The target is a bacterial DUF2283 domain-containing protein.

Target sequence: MEIKYFKDTDTVLVKFNDNEIVDTRDLNDYMLAEFDKDGNIVSITIEHAKEHTDISNFSYEQIAMP

Starting antibody Fv, numbered sequentially along each chain: VH: EVQLVQSGAEVKKPGASVKVSCKASGYTSTGRQMHWVRQAPGQGLEWIGGIHQRSRRTIYRRKFQGRVTMTADTSTSTVYMELSSLRSEDTAVYYCARQEFNNQWYWGQGTLVTVSS VL: DVQVTQSPSSLSASVGDRVTITCRSSQSVYSDFFGNPLSWYLHKPGKAPQLLIYEASNRASGVPDRFSGSGSGTDFTLTISSLQPEDFATYYCMQYLHMPYTFGQGTKVEIK

In silico complex, binder last:
Amino acid sequence: MEIKYFKDTDTVLVKFNDNEIVDTRDLNDYMLAEFDKDGNIVSITIEHAKEHTDISNFSYEQIAMP
Amino acid sequence: EVQLVQSGAEVKKPGASVKVSCKASGYTSTGRQMHWVRQAPGQGLEWIGGIHQRSRRTIYRRKFQGRVTMTADTSTSTVYMELSSLRSEDTAVYYCARQEFNNQWYWGQGTLVTVSS
Amino acid sequence: DVQVTQSPSSLSASVGDRVTITCRSSQSVYSDFFGNPLSWYLHKPGKAPQLLIYEASNRASGVPDRFSGSGSGTDFTLTISSLQPEDFATYYCMQYLHMPYTFGQGTKVEIK
Repeated sequence: MEIKYFKDTDTVLVKFNDNEIVDTRDLNDYMLAEFDKDGNIVSITIEHAKEHTDISNFSYEQIAMP
Repeated sequence: EVQLVQSGAEVKKPGASVKVSCKASGYTSTGRQMHWVRQAPGQGLEWIGGIHQRSRRTIYRRKFQGRVTMTADTSTSTVYMELSSLRSEDTAVYYCARQEFNNQWYWGQGTLVTVSS
Repeated sequence: DVQVTQSPSSLSASVGDRVTITCRSSQSVYSDFFGNPLSWYLHKPGKAPQLLIYEASNRASGVPDRFSGSGSGTDFTLTISSLQPEDFATYYCMQYLHMPYTFGQGTKVEIK
């Protein structure tokens, strides 16, 4: 799983796997999702990322099991 | 309200190409996936392919691969479908359709393409 | 390709009749993201296809409540509770999960 921020286009890419993309669907005016031939999610793209996310404060945390 | 207006009817000879336009109005958004569907006389509906306007990603039904090209002009909210090496069986009404976020589809009025010798 | 088969291919009915059309997909049209991306269209010669139902059961904007859709997975049904004069047309289902998207062969509803 990869997360990339493209500073020049202000775009965040979340890539879930390496499957071939064949279908692109808009989720709203600034987000799209891309899918393989059977409708499985491959990636999400967030445009205008500074306006819609706090990308500069990105964090990841694995929550321990009790 | 999204309205899709397609270019006018065309008459072509076998071996020629045709380019059909589809212009969206009523919205300024250009991120939508657009589809092309055709109906030959006496036949059902057939999906040809689609283009995501903003990303320019295309997908074509295999039977049209190599003969169809879909393009987008986001500055004019217009998509195009070009079909080459026309045959008589390509005679059909060609529809564009816009797929919205809620997966409702909105259709253009159709463009009759007639291929005759 | 996912094959989509409609039944019946044609039917004759009178105004006021209840009409049921079925659509069967060769593969499941279920997705955690989209539910059941299967739509129903009404099509008349010389006019654009009119969306009736999307995602198996959602009525499109402006569609009368006499139209309803049901089903999931591989088996889907369009029901017209009381047929009106404007409902004599050809009806198509379309699956829009698996590429390429595919239509059923159509069901012609004719006046008796």

All structures and binding effects described here are computed predictions, not measurements.

Light-chain S31Y, in CDR-L1, weakens the modelled interaction. The serine only grazes target G39, and with tyrosine the complex cannot be placed reliably. There may be too little room for a large ring, although no dependable structure confirms this. The starting design remains the current lead.

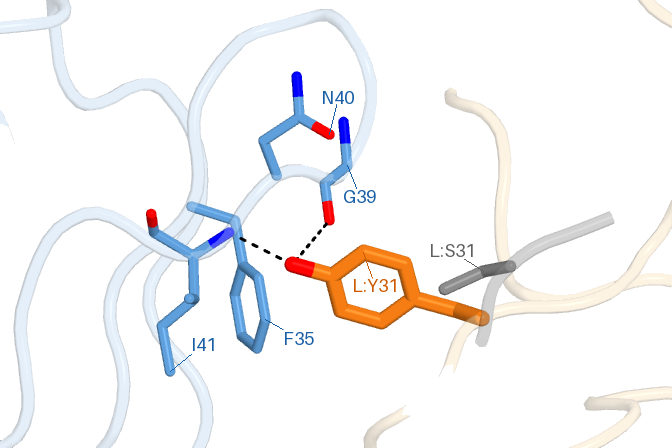
Light-chain S31Y, with the old side chain in gray, the new one in orange, and target F35, G39, N40 and I41 in blue. Only one of the repeated predictions is pictured each time, with dashes for its possible hydrogen bonds; the discussion ignores those that don't recur across predictions.

With light-chain F34W, also in CDR-L1, the modelled interaction is essentially unchanged. Tryptophan rests against target R25 and F35 just as phenylalanine does, so the larger ring appears to add nothing useful.

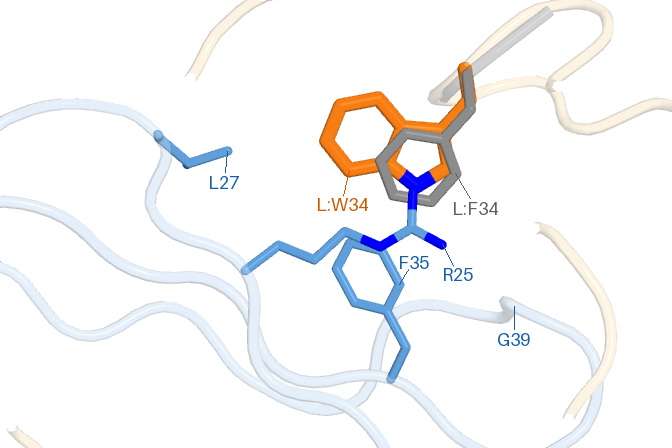
Light-chain F34W with target R25, L27, F35 and G39.

Light-chain L97Q, in CDR-L3, leaves predicted binding about the same. Leucine skims target R25, K37, D38 and G39, whereas glutamine hydrogen-bonds to the D38 backbone. Meanwhile heavy-chain H52 loses its packing against target D26, which may offset the new bond.

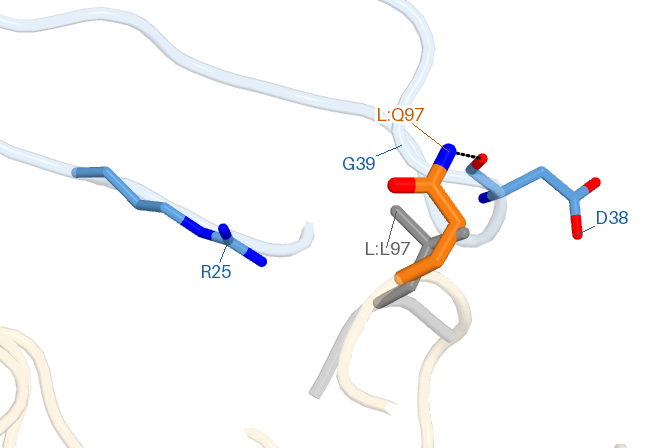
Light-chain L97Q near target R25, D38 and G39.

The modelled interaction holds steady with light-chain F34E. The ring's packing against target R25 and F35 gives way to a salt bridge with R25, and heavy-chain R54 stops packing against target E47. Charge pairing and aromatic contact seem to be of similar value here.

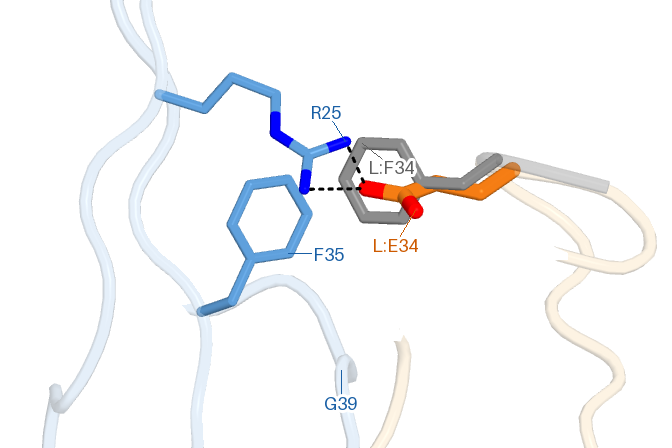
Light-chain F34E with target R25, F35 and G39.

Light-chain H98N, in CDR-L3, makes little difference to predicted binding. Histidine lies against target D38 and hydrogen-bonds to it; asparagine instead meets target V22 and bonds to the K37 backbone. Among other shifts, neighbouring light-chain M99 gives up its own contacts with V22 and K37, suggesting a redistribution with no net gain.

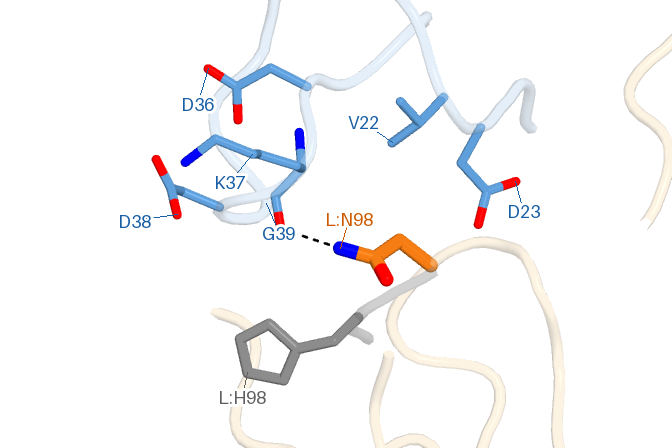
Light-chain H98N beside target V22, D23 and D36 through G39.

Heavy-chain R32H, in CDR-H1, also leaves the modelled interaction level. The salt bridge to target D29 disappears, as does the packing of heavy-chain R54 against target E47. Histidine keeps the backbone hydrogen bond to target D26 and adds packing there, perhaps in compensation.

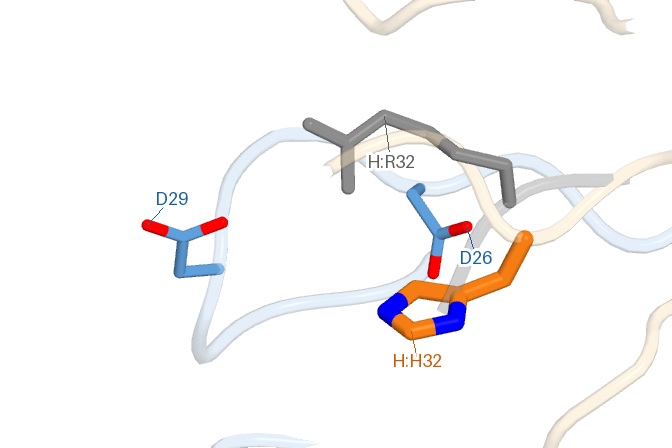
Heavy-chain R32H with target D26 and D29.

In CDR-H2, heavy-chain I59L has no appreciable effect on predicted binding. Both isomers cover target V22, although heavy-chain R54 again loses its packing against target E47. This hydrophobic contact seems indifferent to where the side chain branches.

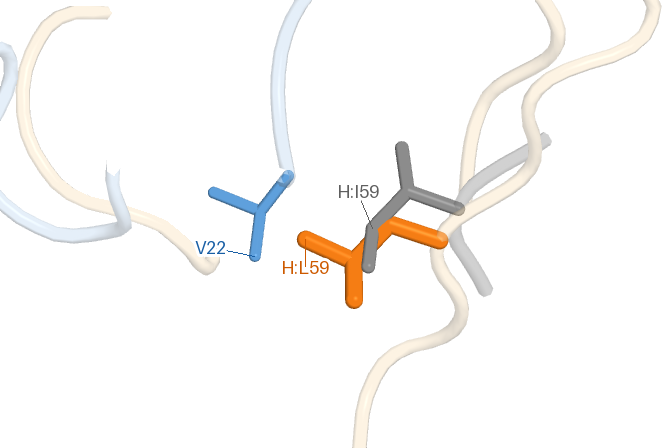
Heavy-chain I59L beside target V22.

Heavy-chain F101E, in CDR-H3, gives a modelled interaction comparable to that of the current lead. Phenylalanine lies across target D26, L27 and N28, while glutamate merely brushes D26 and L27. Since that packing goes at little cost, the ring probably contributes less than its contacts suggest. No mutation has been retained so far.

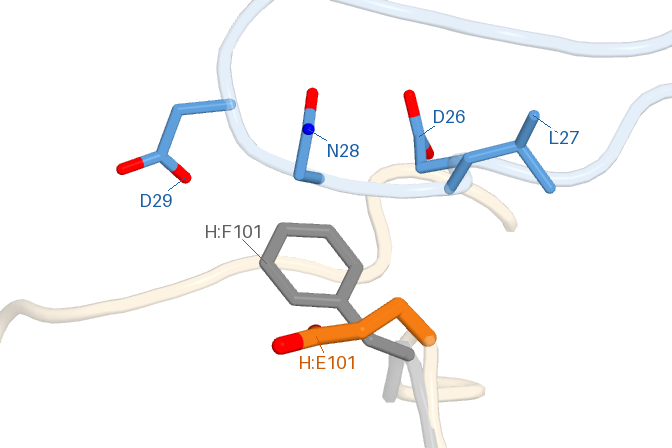
Heavy-chain F101E with target D26, L27, N28 and D29.

Light-chain P37Q, in CDR-L1, makes the modelled interaction stronger. Proline has no lasting contact with the target, but glutamine hydrogen-bonds to target R25, and light-chain F34 gains packing against target L27. An amide oxygen is a good acceptor for arginine, so the new bond and the added packing plausibly share in the gain. This variant becomes the current lead.

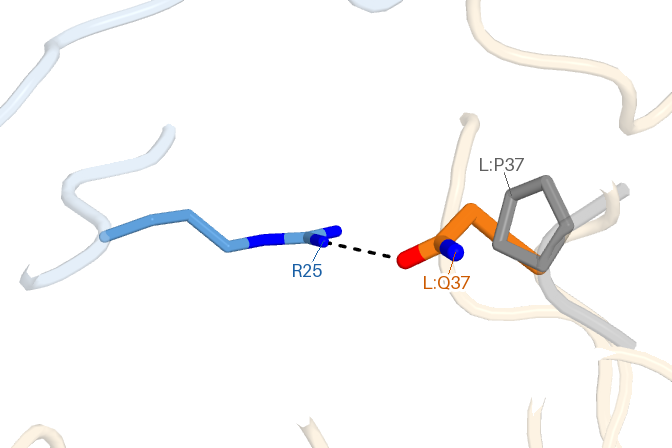
Light-chain P37Q beside target R25.

Adding heavy-chain S55T, in CDR-H2, strengthens the modelled interaction further. Serine only grazes target T24; threonine also comes lightly against L32 and E34, while light-chain H98 loses its packing against target D38. The extra methyl group may fill a small gap, though such faint contacts do not fully explain the result. The current lead now carries both mutations.

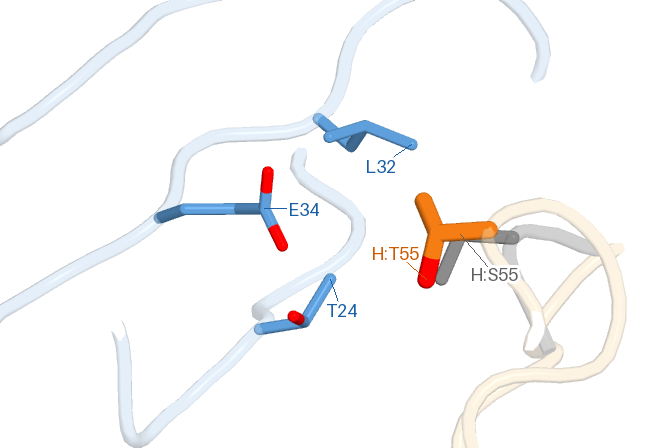
Heavy-chain S55T with target T24, L32 and E34.

Predicted binding stays much the same with light-chain F33V, in CDR-L1. Phenylalanine sits against target F35 and I41, whereas the shorter valine scarcely reaches F35. Full coverage of this hydrophobic patch appears dispensable.

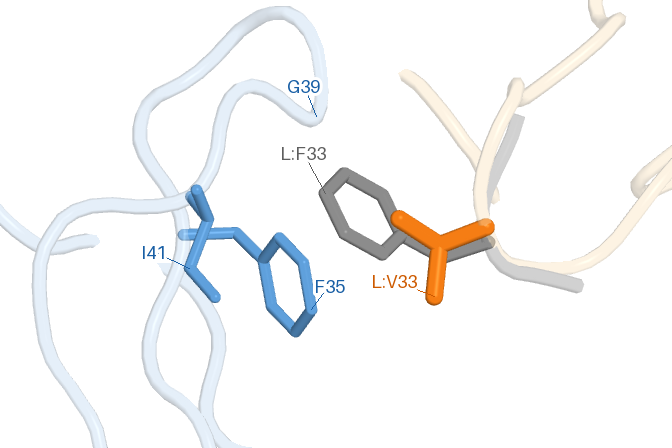
Light-chain F33V near target F35, G39 and I41.

Light-chain F33L likewise leaves the modelled interaction about where it was. Leucine preserves the packing against target F35 but not I41. Together with valine, it suggests that this position need not be aromatic, and neither mutation is kept.

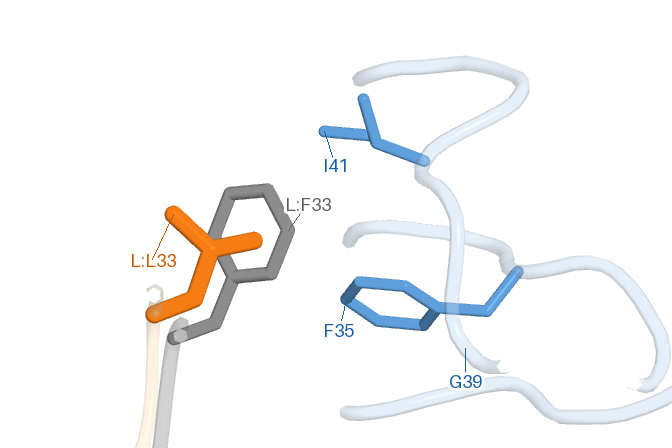
Light-chain F33L near target F35, G39 and I41.

With heavy-chain R54H, in CDR-H2, the modelled interaction gets far weaker. In the current lead, arginine lies against target E47 and forms a salt bridge with it. The variant yields no trustworthy bound structure, so its contacts are unknown. Histidine is shorter and mostly uncharged at neutral pH, and probably cannot replace that pairing. Arginine stays.

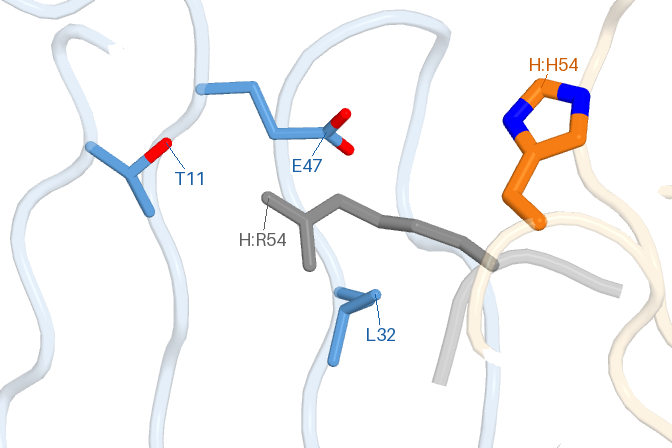
Heavy-chain R54H, laid onto the earlier design's pose, with target T11, L32 and E47.

Heavy-chain R32A weakens the modelled interaction and is set aside. In the current lead, this arginine rests against target D26 and forms salt bridges with D26 and E47. Alanine retains only the backbone hydrogen bond to D26, and heavy-chain F101 loses its packing against target N28. New contacts elsewhere, including hydrogen bonds to target D23 and T24, apparently fail to compensate. Since histidine is tolerated in the starting design, a side chain large enough to reach the target may matter more than charge alone.

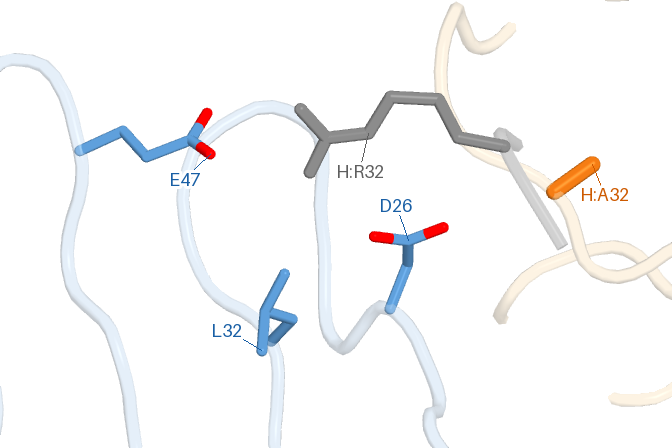
Heavy-chain R32A with target D26, L32 and E47.

With heavy-chain F101P, the modelled interaction gets far stronger. Phenylalanine in the current lead spans target D26 through D29, and proline covers just D26, L27 and N28, so contacts alone do not explain the gain. Proline restricts the backbone and may hold CDR-H3 in a shape suited to the target. That would also fit the glutamate variant, which removes the aromatic ring without adding such restraint. The mutation joins the current lead.

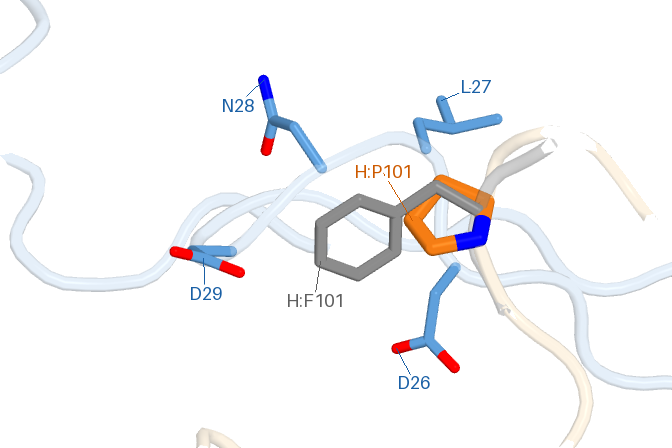
Heavy-chain F101P with target D26, L27, N28 and D29.

Light-chain M99E, in CDR-L3, produces a weaker modelled interaction. Methionine lies along target V22 and D23, but glutamate makes only glancing contact with V22, and light-chain Y101 loses its hydrogen bond to target R25. A carboxylate is probably a poor match for a valine flanked by an aspartate.

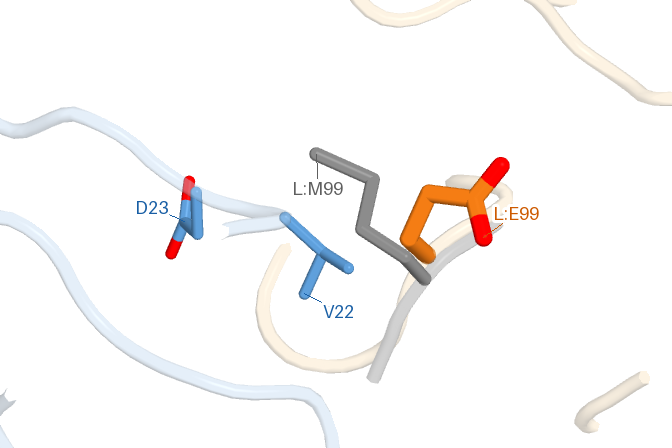
Light-chain M99E beside target V22 and D23.

The modelled interaction also weakens with light-chain M99G. Glycine makes no sustained target contact, and the bond from light-chain Y101 to target R25 is again lost. Heavy-chain R54 gains packing against target E47 but loses a salt bridge to D26. Both mutations at position 99 remove methionine's packing, making that a likelier shared cause than charge repulsion. Methionine stays.

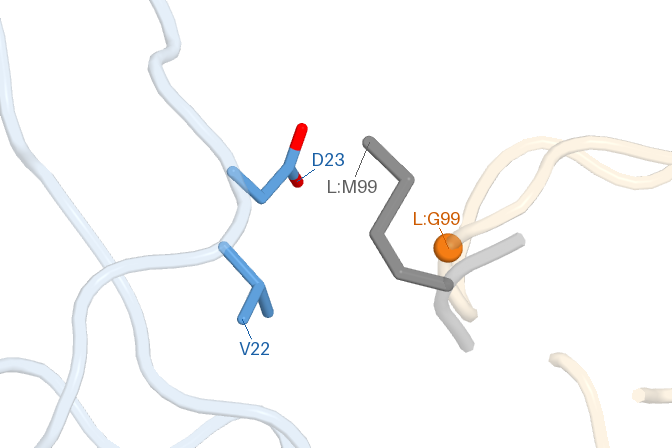
Light-chain M99G beside target V22 and D23.

Light-chain F34E, repeated on the current lead, again leaves predicted binding about level and is not retained. A salt bridge to target R25 replaces packing against R25, L27 and F35. Light-chain F33 takes up the contact with L27, and light-chain L97 and H98 engage target D38, while heavy-chain Q33 loses its backbone hydrogen bond to target D26. These adjustments may roughly cancel.

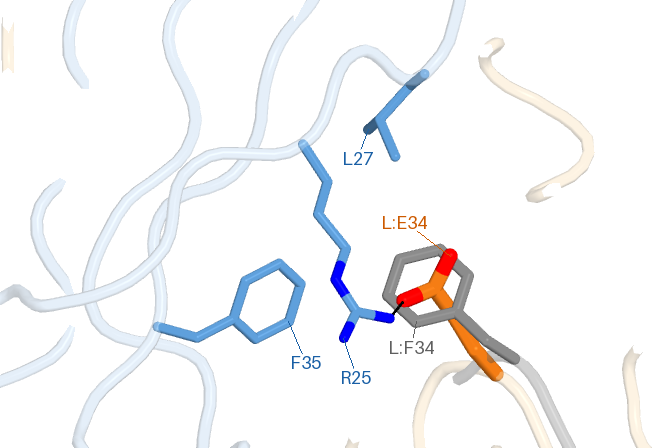
Light-chain F34E with target R25, L27 and F35.

The best design overall combines light-chain P37Q with heavy-chain S55T and F101P. Its modelled interaction is far stronger than that of the starting design, and its interface is predicted with confidence.

Final sequence: VH: EVQLVQSGAEVKKPGASVKVSCKASGYTSTGRQMHWVRQAPGQGLEWIGGIHQRTRRTIYRRKFQGRVTMTADTSTSTVYMELSSLRSEDTAVYYCARQEPNNQWYWGQGTLVTVSS VL: DVQVTQSPSSLSASVGDRVTITCRSSQSVYSDFFGNQLSWYLHKPGKAPQLLIYEASNRASGVPDRFSGSGSGTDFTLTISSLQPEDFATYYCMQYLHMPYTFGQGTKVEIK

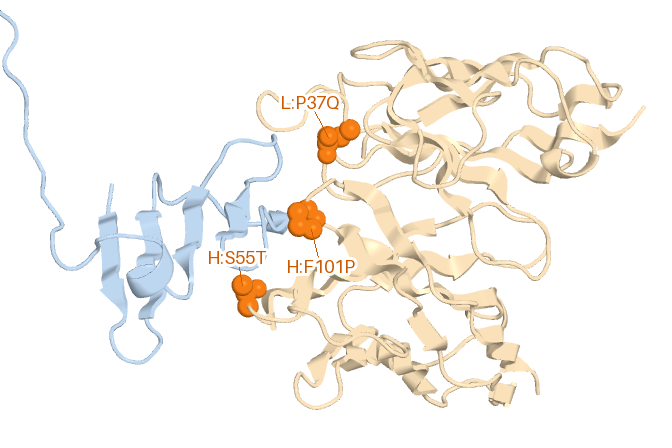
The whole final complex, with the target in pale blue, the binder in pale orange and the side chains that differ from the start as orange spheres.

The predictions favor a binder that follows the target from I21 to D29 and meets the nearby acidic residues with arginines. Heavy-chain R54 pairs with target D26 and E47, heavy-chain R57 with target E34, and heavy-chain R32 with target D29 while also resting against D26. Heavy-chain H52 hydrogen-bonds to D26 as well, though neither it nor R57 is tested by mutation. Target R25 is served by hydrogen-bonding partners on the light chain: a glutamine at 37, the backbone of Y96, and Y101.

For shape, the predictions favor proline at heavy-chain 101 against target D26 to N28, threonine at heavy-chain 55 beside target L32, and a long nonpolar methionine at light-chain 99 over target V22 and D23. Light-chain 33, 34, 97 and 98 and heavy-chain 59 accept the alternatives tried without predicted gain, so a new hydrogen bond or salt bridge is not automatically an improvement. The changes to avoid are histidine at heavy-chain 54 above all, truncation to alanine at heavy-chain 32, glutamate or glycine at light-chain 99, and a bulky tyrosine at light-chain 31.